# Replacements in a minibinder against a Halorussus DUF7344 protein

The target is a DUF7344 domain-containing protein from Halorussus.

Target sequence: MTPRHSPESDGPERGRSAEVDATFAVLSAAERRHALYYLRERESATLDELATVVAGWLRAREDEAGVATPEDRERVRAELHHVHLPRLAAAGIVCYDLDSGEVTLRALPAFLDATIERSLATDRERGGGSRDAPGD

Starting minibinder: SSRYFRSPKIRILFREVEEAVRRLGGNPDELVKALLKIFERLSDEEVLAFLRVAQNFLAEKMPREVAREIARRAQREYFDEQFSRAQ

A model of the two together, with the target as the first chain:
Amino acid sequence: MTPRHSPESDGPERGRSAEVDATFAVLSAAERRHALYYLRERESATLDELATVVAGWLRAREDEAGVATPEDRERVRAELHHVHLPRLAAAGIVCYDLDSGEVTLRALPAFLDATIERSLATDRERGGGSRDAPGD
Amino acid sequence: SSRYFRSPKIRILFREVEEAVRRLGGNPDELVKALLKIFERLSDEEVLAFLRVAQNFLAEKMPREVAREIARRAQREYFDEQFSRAQ
């Protein structure tokens, strides 16, 4: 009798299993992904800077919408402020200073860091610009 | 006086877009490149603000959907670059 569920095969609740779940939660929103892409290269940015680049990216994918508007930027800013940055801060990934609006990247767990790199490549391909699928 | 230009920087850039249209006609690929070259001198926030002005100006000179596509392509290429590795 060797059920699949045994203490040895389940070992310590794998920190990696919890880390994977947390990584998916963090990366499930395009706004959080793009905030992290930007911060990963610059280490810090203000809420206003993030709102600008994320709004520019989101609107560029909406074929009928034209270019980003000030209203788009303010909507993205509100979502970053109220939803996305608090979630990243609660996950320990950023420090978000409400007084200055400064957002600072903390050290990324290795799995999240590697996953960000892959998600960036996918997000760039979904933009439709550079897909050269050799499988033609 | 109440001029239509809000800042000297925007007026200079508006003239550069006007000259690019005159020189390049309605060639979308070349106009996108010209816009991206102008954007190299702008902050991200200035690019976002300028894109709207540029789209409206282009729409006065060419079919609206062409102007929209040029501005959208420039926006996409510019902001995609902001998520790549910084130099």

Every structure and binding effect described here is a computational prediction, not a measurement.

Step 1. With L51→M + A71→K, the binder was predicted to hold the target far more loosely. L51 in helix 3 had rested on the target's loop residue V67, which A71 in helix 4 only grazed. The variant could not be placed reliably. A charged lysine beside a nonpolar valine is one plausible cause, but the methionine was not tested separately. The starting design remained the incumbent.

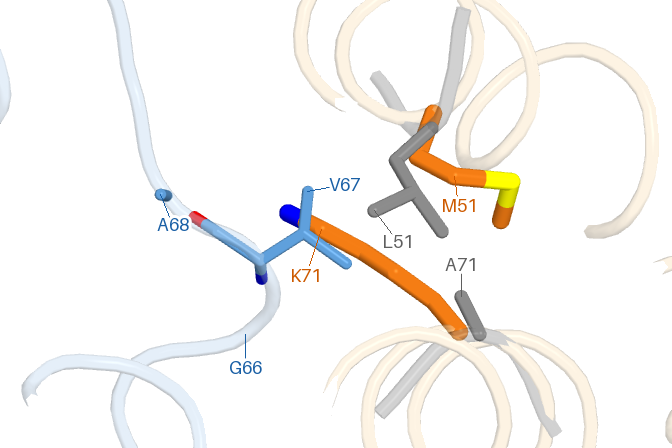
A71→K and L51→M overlaid on the earlier pose near target G66, V67 and A68, with old side chains gray, new ones orange and target residues blue. Only one of the repeated predictions is pictured each time, with dashes for its possible hydrogen bonds; only those that persist from model to model count as bonds in the text.

Step 2. The predicted outcome for R52→M + F83→N, against the incumbent, was a loss. R52 had leaned on target P70, while F83, at the end of helix 4, had nestled among target H34, Y37, Y38, V53 and W57. No dependable arrangement emerged. Small, polar asparagine seems a poor filler for that largely aromatic pocket, though either replacement could have contributed. Both were discarded.

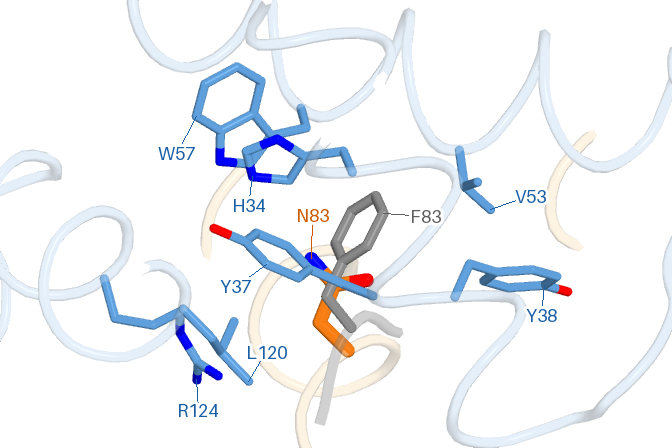
F83→N overlaid on the earlier pose, among target H34, Y37, Y38, V53 and W57.

Step 3. Upon R76→P + S84→R, the complex was predicted to form far less readily, and the pair was dropped. R76 had contacted target A60 and G127, and S84, just beyond helix 4, had hydrogen-bonded to target R124. The new binding geometry was uncertain. Proline may have disrupted helix 4, and an arginine at 84 may have been repelled by the target's arginine.

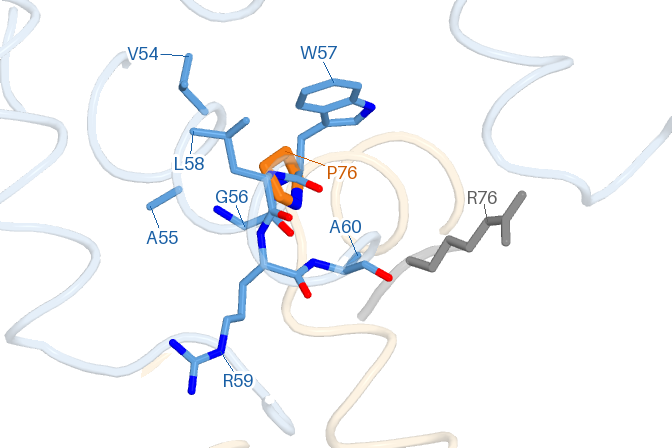
R76→P overlaid on the earlier pose, beside target V54 through A60.

Step 4. L48→A + Q82→N left the binder with a much looser predicted grip, so the incumbent stood. L48 in helix 3 had fitted against target T52, A68 and R73, and Q82 in helix 4 had made a hydrogen bond involving backbone with target R42. The variant found no convincing position. Both side chains became shorter, and alanine in particular would leave leucine's space largely empty.

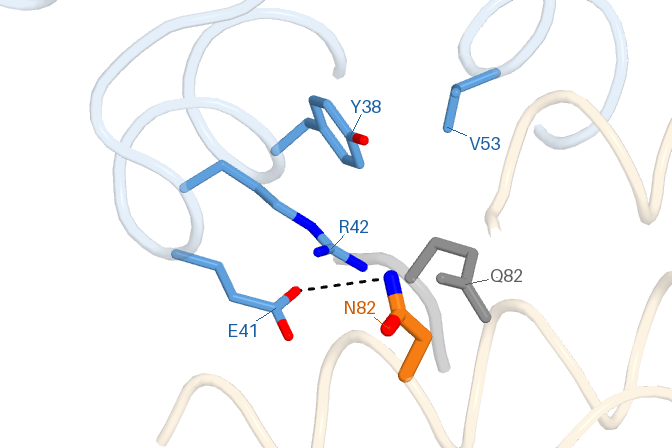
Q82→N with target Y38, E41, R42 and V53.

Step 5. For R52→Y + D80→N, the computed result was a loss, and neither was kept. D80 in helix 4 had formed a salt bridge with target R61 and lain against target R124. Asparagine preserves the size but removes the charge suited to those arginines. That is a reasonable suspect, although the complex was too uncertain to inspect and tyrosine also replaced the binder's contact residue at target P70.

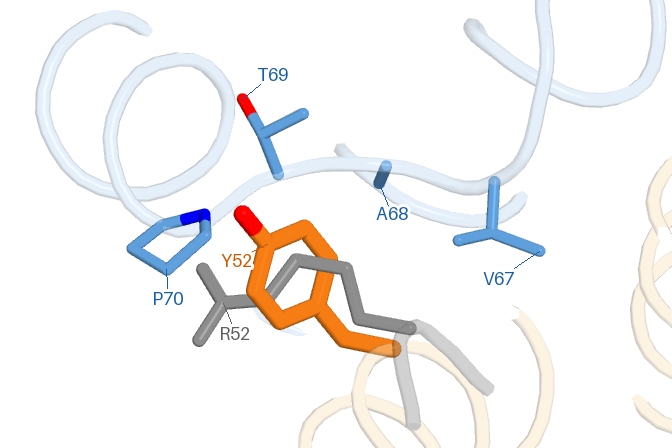
R52→Y beside target V67, A68, T69 and P70.

Step 6. Upon Q75→L + Q82→D, the modelled complex formed far less readily, with no trustworthy orientation. Q75 in helix 4 had touched target A60 and V67 while hydrogen-bonding to the backbone of target G56 and A68. Leucine cannot make those bonds. Position 82 was also shortened again, this time with a charge added, so the cause stayed ambiguous. The pair was set aside.

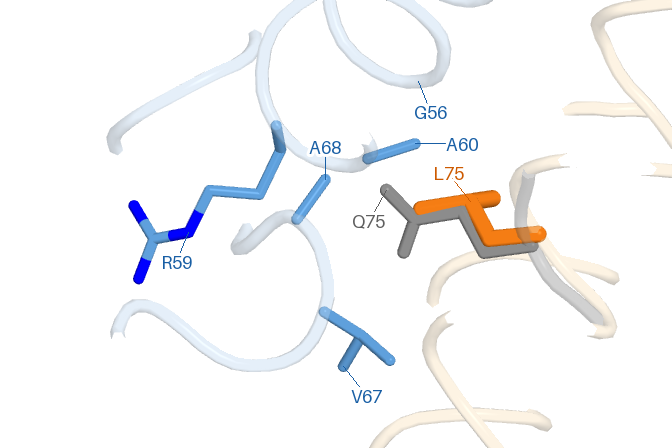
Q75→L overlaid on the earlier pose, near target G56, A60, V67 and A68.

Step 7. With E45→Q + R85→K, the binder was expected to bind about as tightly as the incumbent, which stayed. E45 in helix 3 lost its salt bridge to target R73, and tail residue 85 lost its bridge to target E41, though both new side chains still touched those partners. Binder D44 gained contact with target T52, while binder Q55 stopped resting on target V67. Neither salt bridge appeared essential.

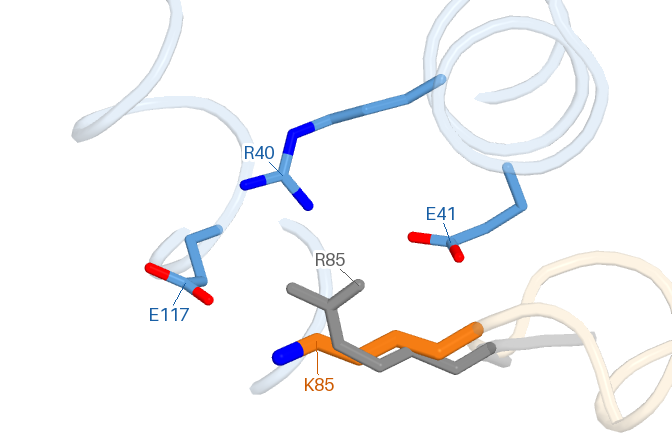
R85→K with target R40, E41 and E117.

Step 8. The predicted outcome for A86→R was a gain, and this variant became the incumbent. In the binder's tail, A86 had made a backbone hydrogen bond with target E41, which the arginine only brushed. Binder R72 also lost its salt bridge to target D63, and binder Q55 its packing against target V67. Opposite charges at binder 86 and target E41 might help, but the contacts did not explain the improvement.

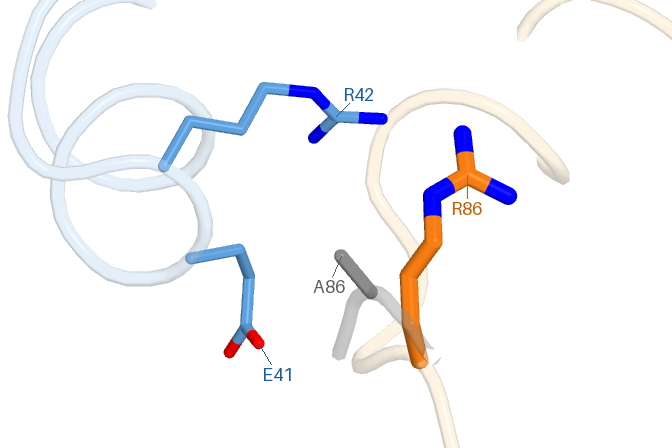
A86→R beside target E41 and R42.

Step 9. Upon R68→P + F79→Q, the complex was predicted to form much less readily, and both were rejected. In helix 4, R68 had lain against target A65 and G66, and F79 had covered target V53 and G56. The variant's placement was unresolved. Glycine leaves room for a flat ring that polar glutamine would replace poorly, and proline could also have strained the helix.

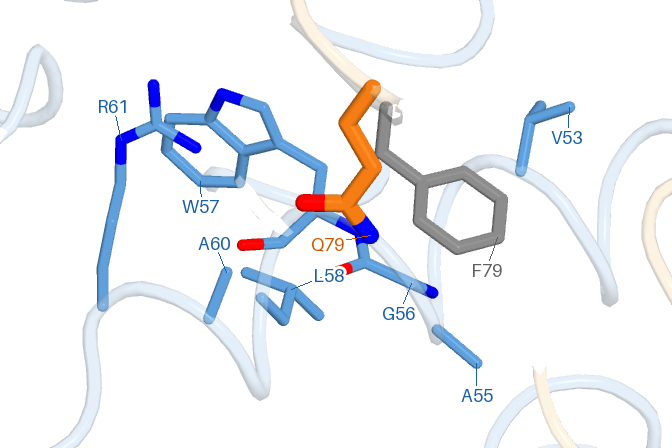
F79→Q overlaid on the earlier pose, near target V53, G56, W57 and A60.

Step 10. F83→P alone made predicted binding far looser and was not retained. The ring that had sat among target H34, Y37, Y38, V53 and W57 was gone, and no credible complex remained. Proline might also have distorted the end of helix 4, but together with step 2 this suggested that the pocket needs a large nonpolar occupant.

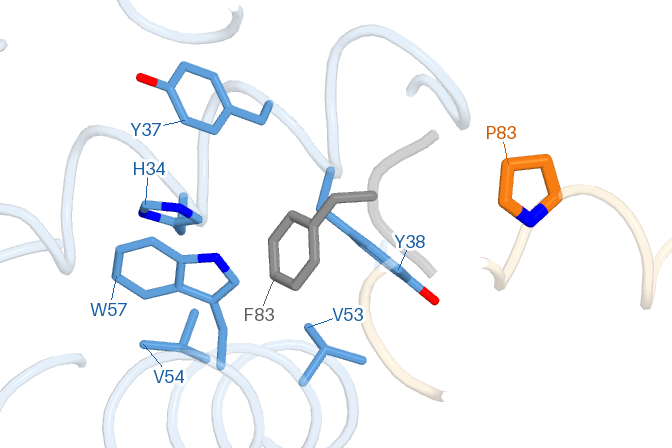
F83→P overlaid on the earlier pose, among target H34, Y37, Y38, V53 and W57.

Step 11. Relative to the incumbent, R68→H + F79→G was computed to be a large loss and was abandoned. No reliable fit was found. Glycine removed the side chain covering target V53 and G56, and it favors helices poorly. This again pointed toward the ring at 79, but both such steps also changed binder R68, next to target A65 and G66.

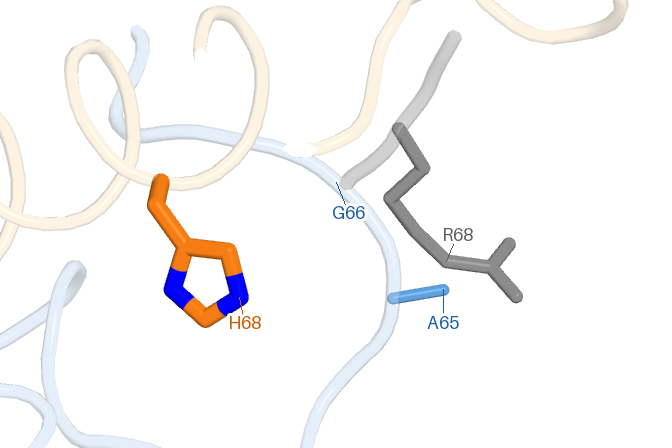
R68→H overlaid on the earlier pose, beside target A65 and G66.

Step 12. Upon Q82→Y, the modelled complex formed far less readily, so glutamine stayed. Its hydrogen bond with target R42 had involved backbone, and with the variant's position in doubt, the contacts gave no clear explanation. This single replacement showed that position 82 was sensitive. Since the variants with shorter asparagine and aspartate also fared badly, glutamine's particular length and polarity may suit the site.

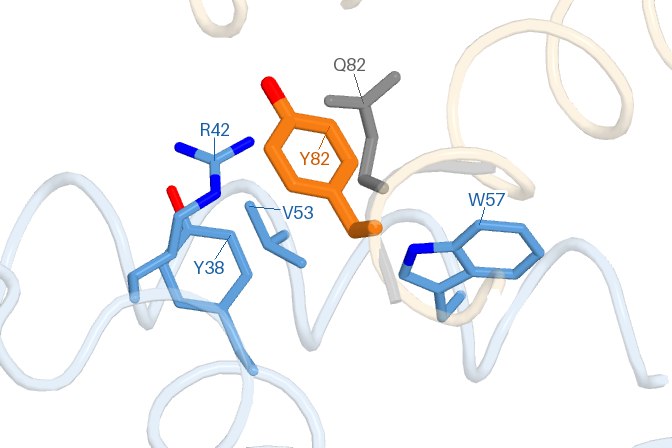
Q82→Y with target Y38, R42, V53 and W57.

Step 13. With L48→K + R52→K, the binder was predicted to bind much more loosely, and the incumbent was unchanged. R52 had only skimmed target V67, T69 and P70, whereas L48 had been seated against target T52, A68 and R73. The variant had no well-defined placement. The likelier cause was lysine at 48, which would bring a positive charge into a packed site beside the target's arginine.

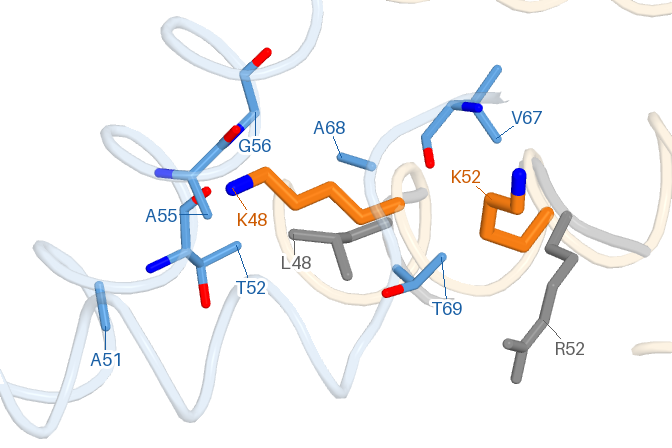
L48→K and R52→K overlaid on the earlier pose, near target T52, V67, A68 and T69.

Step 14. The predicted outcome for R52→N + F79→W was a wash, and the pair was not adopted. N52 settled against target T69. W79 kept the contacts with target V53 and G56 and added target W57, while binder Q75 lost its hydrogen bond to target G56. Position 79 apparently accepted a larger aromatic ring, and arginine at 52 seemed dispensable, at least in this combination.

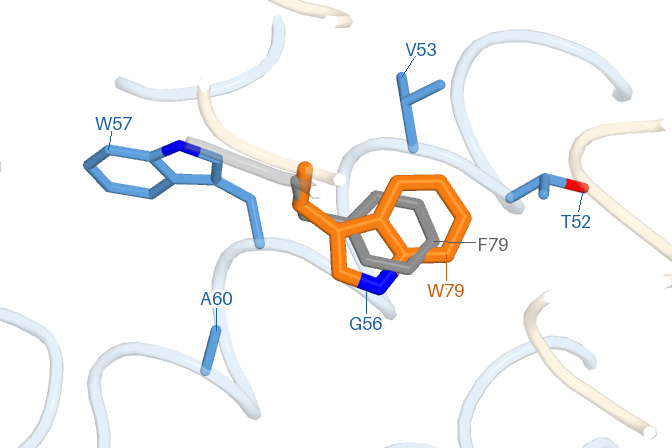
F79→W with target T52, V53, G56, W57 and A60.

Step 15. Upon D44→P + R76→I, the complex was predicted to form more readily, giving a new incumbent. P44 in helix 3 lay against target V53, as aspartate had. I76 gave up arginine's hydrogen bonds to the backbone of target A60 and G127 and rested on A60. Both replacements put nonpolar side chains against nonpolar partners, which may explain their joint benefit. Unlike the proline of step 3, isoleucine also preserves the helix's backbone hydrogen bonding.

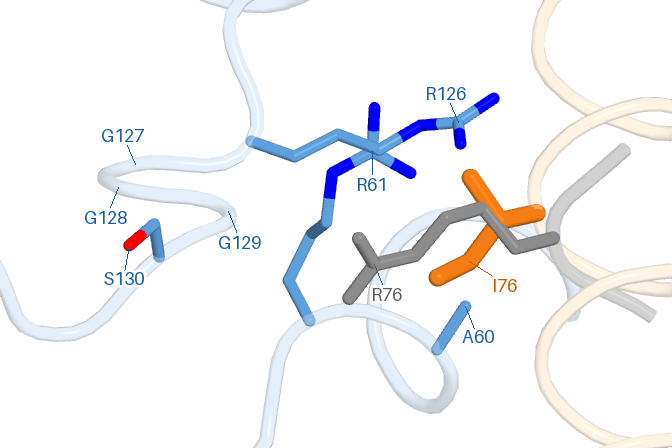
R76→I with target A60, R61 and R126 through S130.

Step 16. R72→K + R85→P gave tighter predicted binding, and both were carried forward. In helix 4, R72 had hydrogen-bonded to the backbone of target A60. K72 instead bonded to the backbone of target A65 and lay along target A60 and G66. P85 still touched target E41, giving up salt bridges to target E41 and E117 but ending a like-charge encounter with target R40. Binder S84 and R86 newly engaged target R42, and binder F79 reached target T52. A better-seated tail may have helped, though neither replacement was isolated.

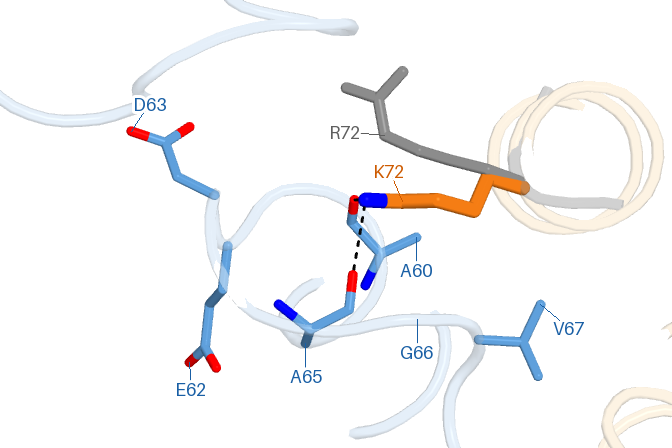
R72→K with target A60, D63, A65, G66 and V67.

Step 17. Against the incumbent, Y4→Q + A71→M was a predicted gain and was kept. Position 4 had no consistent target contact before or after. M71 pressed against target V67, which alanine had scarcely reached, while binder Q75 lost some contact with target G56 and A68, and binder F79 with target T52. An uncharged, greasy side chain plausibly suits that valine better than the lysine of step 1, although an indirect effect of Q4 could not be excluded.

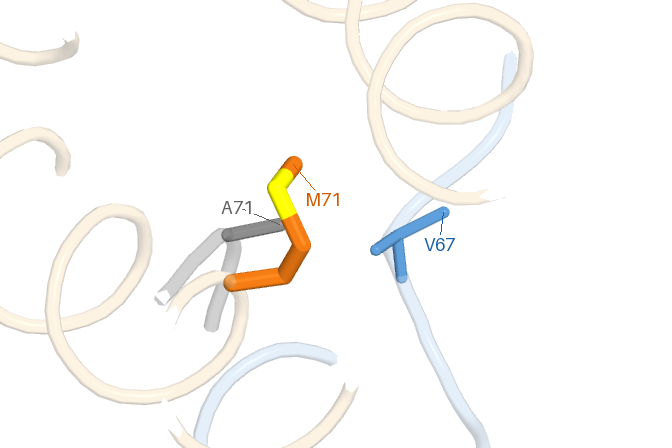
A71→M beside target V67.

The best design carried Y4→Q + D44→P + A71→M + R72→K + R76→I + R85→P + A86→R. It was predicted to bind far better than the starting design, with a confidently modelled interface.

Final minibinder: SSRQFRSPKIRILFREVEEAVRRLGGNPDELVKALLKIFERLSPEEVLAFLRVAQNFLAEKMPREVAREIMKRAQIEYFDEQFSPRQ

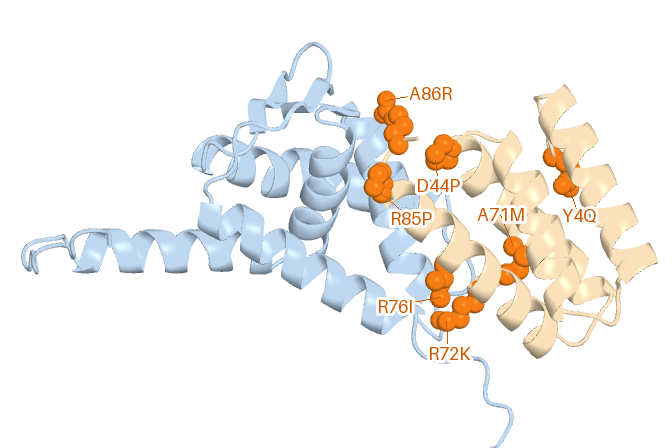
The whole final complex, with the target pale blue, the binder pale orange and side chains that differ from the start as orange spheres.

For this target, the predictions favored an interface carried by binder helices 3 and 4. The clearest preferences, each supported by a single replacement, were phenylalanine at 83, in the pocket of target H34, Y37, Y38, V53 and W57, and glutamine at 82, beside target R42 and V53. Paired replacements suggested an aromatic ring at 79 over target V53 and G56, leucine at 48 against target T52, A68 and R73, a hydrogen-bonding glutamine at 75 for the target's backbone, and an acidic residue at 80 facing target R61 and R124.

Around that core, the predictions favored nonpolar side chains on nonpolar patches: binder L51 and M71 on target V67, binder I76 on target A60, and binder P44 on target V53. Lysine at 72 with proline at 85, and arginine at 86, also accompanied gains, while the salt bridges from binder 45 and 85 seemed optional. The changes to avoid, on these predictions, were shrinking the side chains at 48, 79 or 83, replacing Q82, putting lysine at 48 or 71, and placing proline within helix 4.